The target is a DUF2384 domain-containing protein from Gammaproteobacteria, possibly just one domain of it: MNYAHTVAKPDPADVLGKSTLNAGRHLGLSAEQVGEIIGRGRTSITRNGIDPTSKAGDLAMLLVRLYRSVHTLMGGDDANIRHFMTTNNRGTQGRPIDQIFRVDGLVRVVSYLDAMRGRA

The starting nanobody, numbered sequentially rather than by an antibody scheme: QVQLVESGGGPVEAGGSLRLSCAASGRTVSIIRFAWFRQAPGKEREFLSVLFVSIGITSIADSVKGRFTMSRDPAKITVYLQMNGLKPEDTAVYYCAAKSFLSLSPNEPRKGFQDWGQGTQVTVSS

Backbone model:
């Protein structure tokens, strides 16, 4: 049997847009807040997706990584995930939900989560 | 620090195939993008393909679409470039590159890729 059953490749910008809005929803963010974090309007994300080669795309991929890391650490429980986001964290030196609106804060939270996963 | 090591290059006859490998080591959990580039003598470095790690999607440059395919070993931090229908024009040094989320900065976001392999030579004879 030929494995090469061809399937049309999904549009990377559309996939990233949907993945980012989904990650934001589970983290307790509105679509507008997701847009503010990555530097895009909500309507632009839903209509055009997010170009993964853009600055907004890099930030979006980082937000998706944040969600997946916290999902793993919190056993997939949305209540625990939102508690993590809204609770002051000594390791990140603030509340993750506030910190992720600046690039340096977003990087700090993801780095913290990656370090915690390395210890698990 | 991420270290990238390419392998699988070498001589090949026109119409042939090669599979290049790029093994990553070091702080590989921080990688958000992998890419393949090539550089022929006297030419600028040419983008070939990218893998967006968070969403598992690859994108291929139009110049090699239909002939080159990028993939990842799900069990390892290794990415591949499958090259089919090779032509003398494909003769070049092929490079693997990676971008880390640690390179993102509010004041001066670093563009492009920060980690590069040493390259592997591909020589296509007619």
């Amino acid at each position: 049997m030929n494995y090469a059953h061809t399937v049309a490749k999904p549009d990377p910008a559309d996939v990233l847009g949907k993945s980012t809005l989904n990650a934001g929803r589970h983290l307790g963010l509105s679509a507008e807040q997701v847009g503010e974090i990555i530097g895009r309007g909500r309507t632009s994300i839903t209509r055009n997706g997010i170009d993964p080669t853009s600055k907004a795309g890099d930030l979006a991929m980082l937000l998706v990584r944040l969600y997946r890391s916290v999902h793993t650490l919190m056993g997939g429980d949305d209540a625990n995930i939102r508690h993590f986001m809204t609770t002051n964290n000594r390791g990140t030196q603030g509340r993750p939900i506030d910190q992720i609106f600046r690039v340096d804060g977003l990087v700090r939270v993801v780095s913290y989560l990656d370090a915690m996963r390395g210890r698990a | 620090q991420v270290q990238l090591v390419e392998s699988g290059g070498g001589p090949v006859e026109a119409g042939g195939s090669l599979r290049l490998s790029c093994a990553a080591s070091g702080r590989t959990v921080s990688i958000i993008r992998f890419a393949w580039f090539r550089q022929a003598p006297g030419k600028e470095r040419e983008f070939l393909s990218v893998l967006f790690v968070s969403i598992g999607i690859t994108s291929i440059a139009d110049s090699v679409k239909g002939r080159f395919t990028m993939s990842r070993d799900p069990a390892k931090i290794t990415v591949y470039l499958q090259m089919n229908g090779l032509k003398p024009e494909d003769t070049a040094v092929y490079y693997c590159a990676a971008k880390s989320f640690l390179s993102l900065s509010p004041n001066e976001p670093r563009k492009g890729f920060q980690d590069w392999g040493q390259g592997t030579q591909v020589t296509v004879s007619s």

The target site was mostly helical. It included a hydrophobic patch (Pro12, Val15, Leu16), a loop (Pro52, Thr53), a partly charged stretch from Lys55 to Arg68, and another from Val103 to Asp114. All structures and binding effects here were predicted by computer, not measured in a lab.

## Design 1: Leu102Gly

The takeaway for Leu102Gly was that predicted binding deteriorated. Neither this CDR3 variant nor the starting nanobody had a reliable pose, so no contacts could explain why.

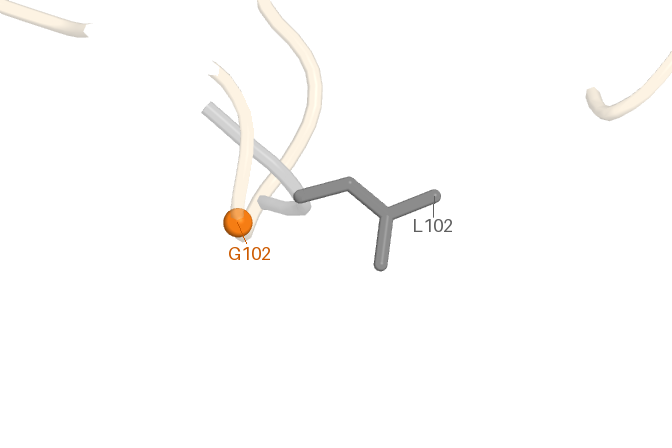
Leu102Gly, with the old binder laid onto the new pose and no target residue near enough to draw (close-ups show old side chains gray, new ones orange and target residues blue). Each close-up shows one of several predicted models, with close polar atoms joined by dashes; the text follows the consensus of the predictions, so the two can differ.

## Design 2: Ile57Val + Pro106Asp

Ile57Val + Pro106Asp appeared to boost predicted binding, and a credible pose emerged. In CDR2, Val57 rested against the target's Pro12 and Val15, a suitable nonpolar pairing. In CDR3, Asp106 made no lasting contact, though removing proline may have freed the loop. Either could have been responsible, and both entered the parent sequence.

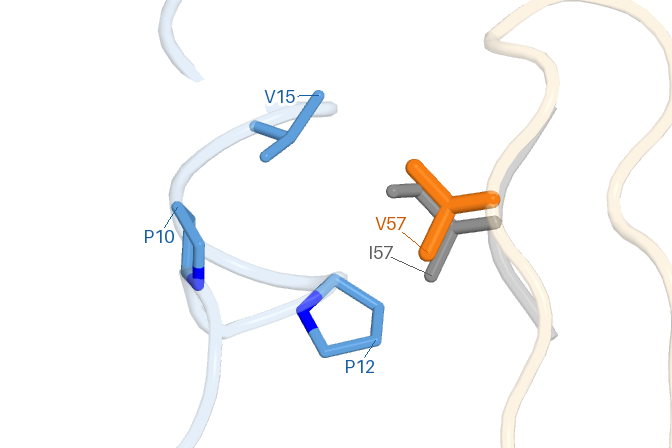
Ile57Val with target Pro10, Pro12 and Val15.

## Design 3: Arg33Ala + Phe101Tyr

When Arg33Ala + Phe101Tyr was introduced, the modelled complex was far weaker and had no dependable pose. Arg33 in CDR1 had formed a salt bridge with target Asp58 and leaned on Met61, while Phe101 in CDR3 had packed against target Leu62, Arg65, Val107 and Val110. Tyrosine keeps the ring, so the lost charge pair was the likelier cause.

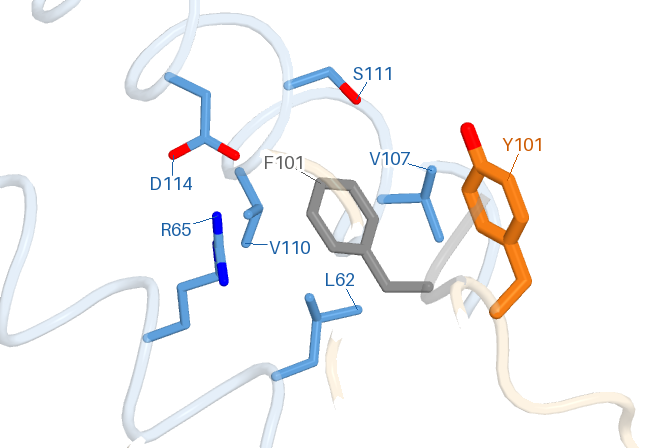
Phe101Tyr laid onto the earlier pose, with target Leu62, Arg65, Val107, Val110, Ser111 and Asp114.

## Design 4: Phe52Arg + Ser54Ile + Phe101Tyr

Between the parent sequence and Phe52Arg + Ser54Ile + Phe101Tyr, the better predicted binder was the parent, by far. The variant's placement was uncertain. In CDR2, Phe52 had covered target Pro12, Pro52, Thr53 and Met61, a largely nonpolar surface ill suited to arginine. Ser54's side chain had hydrogen-bonded to the target's Met61 backbone, which isoleucine cannot do. The three effects could not be separated.

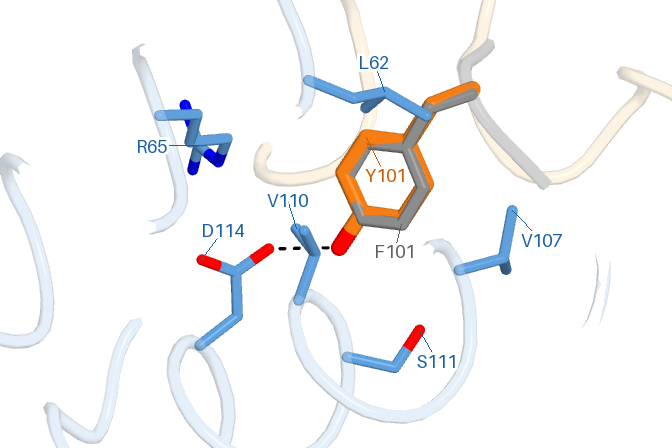
Phe101Tyr with target Leu62, Arg65, Val107, Val110, Ser111 and Asp114.

## Design 5: Val29Tyr + Ile32Lys + Lys99Tyr

For Val29Tyr + Ile32Lys + Lys99Tyr, predicted affinity fell sharply, leaving no trustworthy pose. In CDR1, Val29's backbone had hydrogen-bonded to target Arg65 and Ile32 had packed against target Asp58, which Lys99 in CDR3 only grazed. Moving a positive charge and adding two large rings may have disrupted that fit.

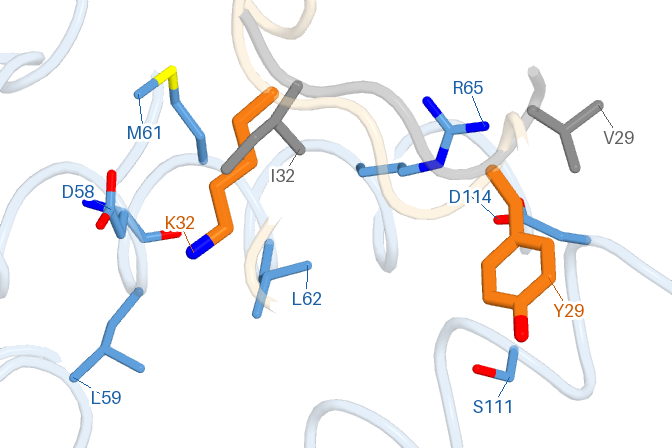
Ile32Lys and Val29Tyr with target Asp58, Leu59, Met61, Leu62, Arg65, Ser111 and Asp114.

## Design 6: Leu102Gly

The takeaway for Leu102Gly on the current parent was a steep decline in predicted binding, with no settled pose. Leu102 had only brushed target Val107 and Ser111, too little to explain the loss. Glycine may have loosened the loop beside Phe101.

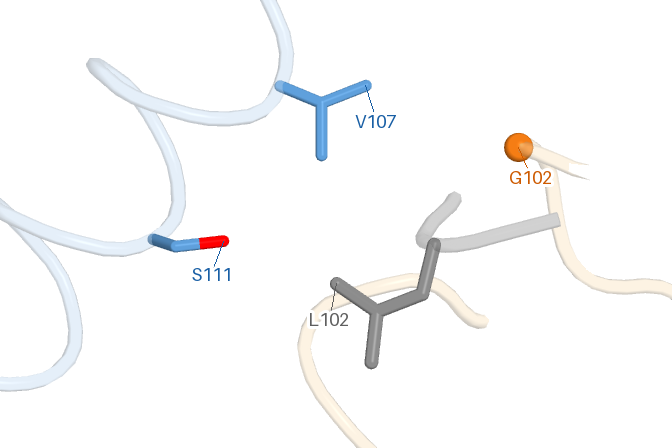
Leu102Gly with target Val107 and Ser111.

## Design 7: Ile31Leu + Phe101Ala

Ile31Leu + Phe101Ala appeared to compromise predicted binding severely, and the pose became unreliable. Ile31 in CDR1 had hardly reached target Arg65. Alanine at 101, however, could not span target Leu62, Val107 and Val110 as the ring had, which probably mattered more.

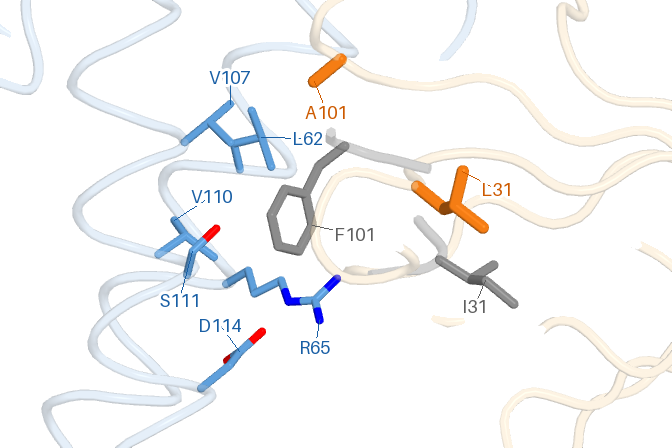
Phe101Ala and Ile31Leu with target Leu62, Arg65, Val107, Val110, Ser111 and Asp114.

## Design 8: Ile55Pro + Leu104Lys

With Ile55Pro + Leu104Lys, the modelled complex was much weaker and lacked a clear pose. Ile55 in CDR2 had nestled against target Val15 and Leu16, and proline both shortens that reach and constrains the backbone. Leu104 in CDR3 had lain against target Asp58. Lysine might have paired with that acid, but no benefit showed in this combination.

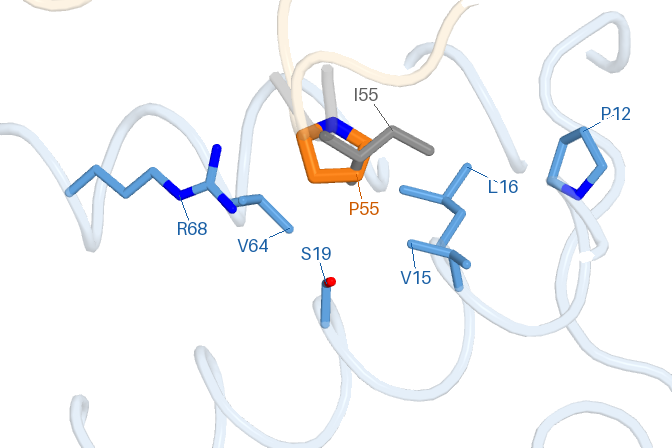
Ile55Pro with target Pro12, Val15, Leu16, Ser19, Val64 and Arg68.

## Design 9: Phe52Gln + Ile55Met + Phe101Arg

Of the parent sequence and Phe52Gln + Ile55Met + Phe101Arg, the parent was predicted to bind far better. The variant could not be placed reliably. Both rings had sat on mostly hydrophobic surfaces and gave way to polar or charged groups, a plausible cause. Methionine also changed the shape facing target Val15 and Leu16.

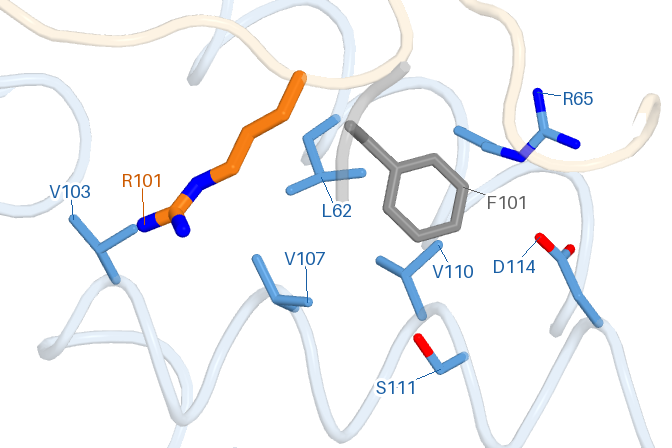
Phe101Arg laid onto the earlier pose, with target Leu62, Arg65, Val103, Val107, Val110, Ser111 and Asp114.

## Design 10: Val29Asp + Leu104Phe

For Val29Asp + Leu104Phe, predicted affinity rose. Asp29 kept the backbone hydrogen bond to target Arg65, while Phe104 reached beyond target Asp58 to Leu62 and Val107. Elsewhere on the binder, Lys99 gained a salt bridge with target Asp58, Glu108 gained one with target Lys55, and Pro109 settled against Asp58. The larger ring may have seated CDR3 better, though it was not tested alone. Both mutations were kept.

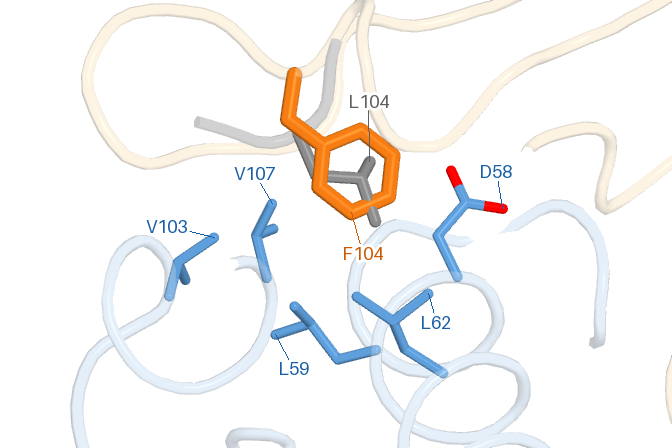
Leu104Phe with target Asp58, Leu59, Leu62, Val103 and Val107.

## Design 11: Phe101Tyr

The takeaway for Phe101Tyr alone was that predicted binding improved, and it joined the parent sequence. The ring still lay against target Leu62, Arg65 and Val110, added Val107 and Ser111, and gained a hydrogen bond to Asp114. Tyrosine apparently suited a hydrophobic patch with an acidic rim. This cast suspicion on its companion mutations in designs 3 and 4, although the parent had changed since.

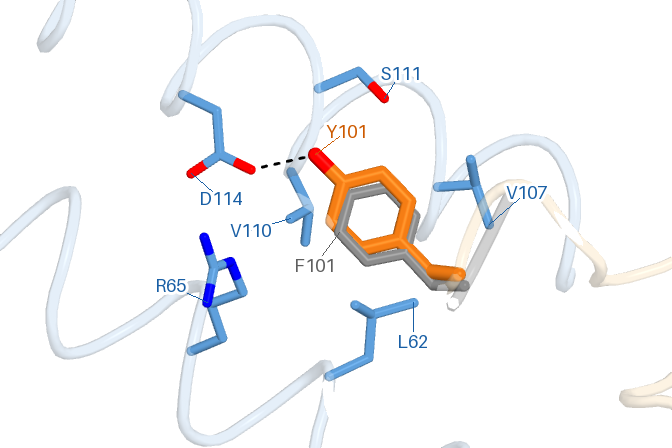
Phe101Tyr with target Leu62, Arg65, Val107, Val110, Ser111 and Asp114.

## Design 12: Asp29Leu + Ile55Val + Asp106Arg

Asp29Leu + Ile55Val + Asp106Arg appeared roughly neutral for predicted binding and was not kept. Leu29 replaced an acid near target Asp114 with a packing contact, and Val55 still met target Val15 and Leu16. Where Asp106 had skimmed target Val103 and Asp104, Arg106 made a salt bridge and a backbone hydrogen bond with Asp104, but approached the like-charged target Arg102. Meanwhile, Tyr101 lost contact with target Arg65, and Phe104 with target Val103. Gains and losses may have cancelled.

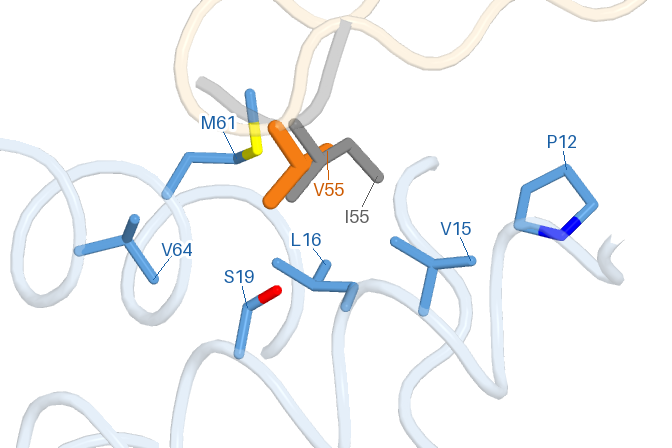
Ile55Val with target Pro12, Val15, Leu16, Ser19, Met61 and Val64.

## Design 13: Phe52Val + Ser54Arg

When Phe52Val + Ser54Arg was introduced, the modelled complex was far weaker, with no convincing pose. Valine offered less surface to target Pro52 and Met61. Arginine at 54 would have brought bulk and positive charge near target Arg65 and Arg68. Either could have been enough.

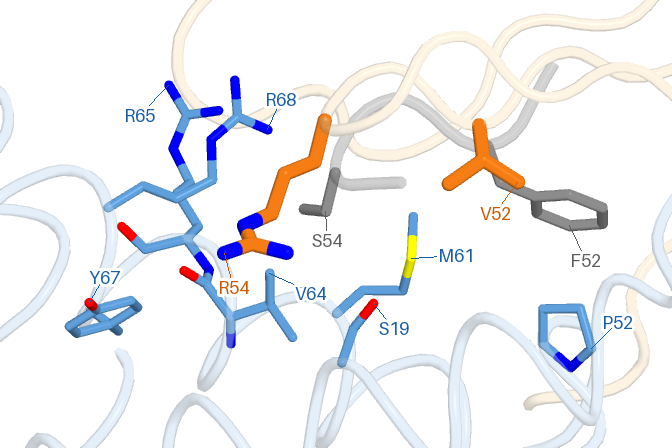
Ser54Arg and Phe52Val laid onto the earlier pose, with target Ser19, Pro52, Met61, Val64, Arg65, Tyr67 and Arg68.

## Design 14: Ser54Ile + Ser105Gly + Phe113Tyr

Between the parent sequence and Ser54Ile + Ser105Gly + Phe113Tyr, the better predicted binder was the variant, so all three were kept. Ile54 gave up serine's hydrogen bond to target Met61, but still packed against Met61 and Val64, added Arg65, and retained its backbone bond to Arg68. In CDR3, Gly105 newly grazed target Val103, and position 113 still had no stable contact.

The extra nonpolar packing plausibly helped, although no mutation was isolated and some contacts went: Phe52 with target Pro12, Val57 with target Val15, and Tyr101 with target Arg65. The result also left Phe52Arg as the main suspect in design 4.

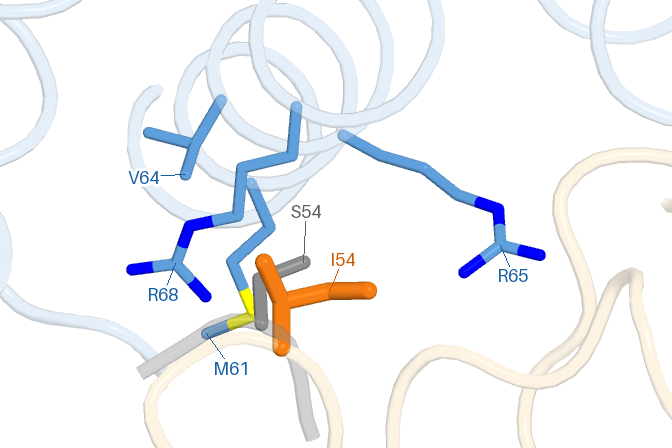
Ser54Ile with target Met61, Val64, Arg65 and Arg68.

## Design 15: Asn107Ser

For Asn107Ser, predicted affinity stayed about level, and the parent sequence stood. Both small polar residues only skimmed target Val103 from CDR3, consistent with a peripheral position. A new contact between Ile55 and target Met61 brought no clear benefit.

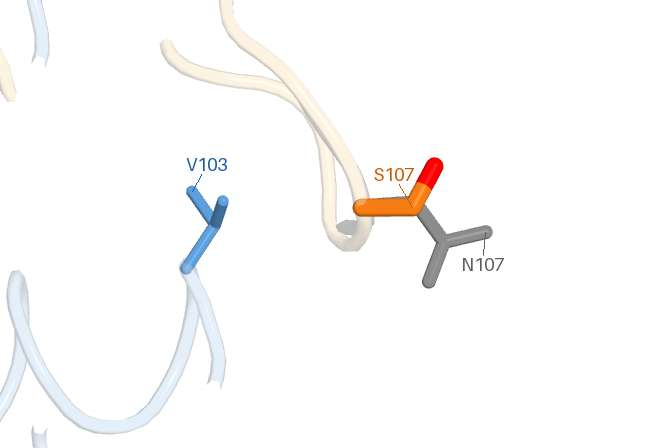
Asn107Ser with target Val103.

## Design 16: Ile55Val

The takeaway for Ile55Val alone was that predicted binding deteriorated badly. One carbon shorter, Val55 kept target Leu16 but lost Val15, and Val57 picking up Val15 evidently did not compensate. In design 12, valine had reached both residues, so its cost may have depended on the surrounding sequence or been masked there.

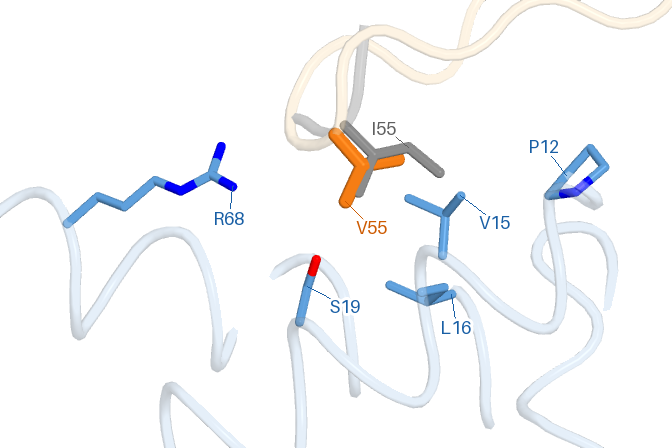
Ile55Val with target Pro12, Val15, Leu16, Ser19 and Arg68.

## What the predictions favored

The best overall was design 14, with a confident interface and far better predicted binding than the start. It carried Val29Asp + Ser54Ile + Ile57Val + Phe101Tyr + Leu104Phe + Ser105Gly + Pro106Asp + Phe113Tyr.

Final sequence: QVQLVESGGGPVEAGGSLRLSCAASGRTDSIIRFAWFRQAPGKEREFLSVLFVIIGVTSIADSVKGRFTMSRDPAKITVYLQMNGLKPEDTAVYYCAAKSYLSFGDNEPRKGYQDWGQGTQVTVSS

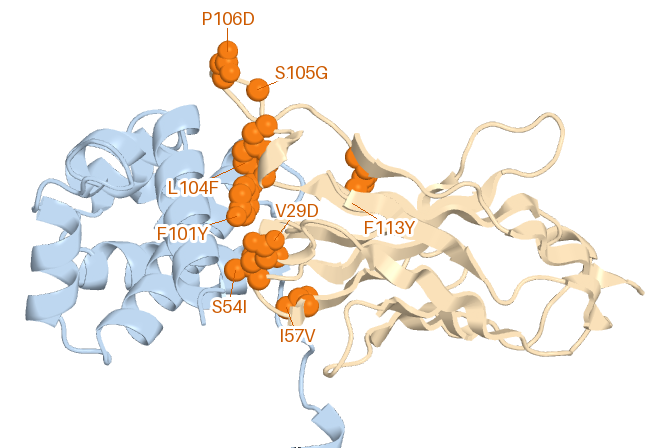
The final complex, with the target pale blue, the binder pale orange and side chains that differ from the start as orange spheres.

The predictions favored two aromatics in CDR3: Tyr101 over target Leu62, Val107 and Val110, hydrogen-bonding to Asp114, and Phe104 against target Leu59, Leu62, Val103 and Val107. In CDR2 they favored hydrophobic side chains, with Phe52 on target Pro52 and Met61, Ile54 on Met61 and Val64, Ile55 on Val15 and Leu16, and Val57 on Pro12.

Complementary charges completed the modelled interface. The binder's Arg33 and Lys99 paired with target Asp58, and its Glu108 with target Lys55, while Ile32 and Pro109 packed alongside. Binder positions 29 and 54 held target Arg65 and Arg68 through backbone hydrogen bonds.

The clearest changes to avoid, each tested alone, were glycine at binder position 102 and, in the final context, valine at 55. Combined mutations also argued against replacing Phe52, removing the ring at 101, dropping Arg33 or Lys99, and putting positive charge at 32, 54 or 104.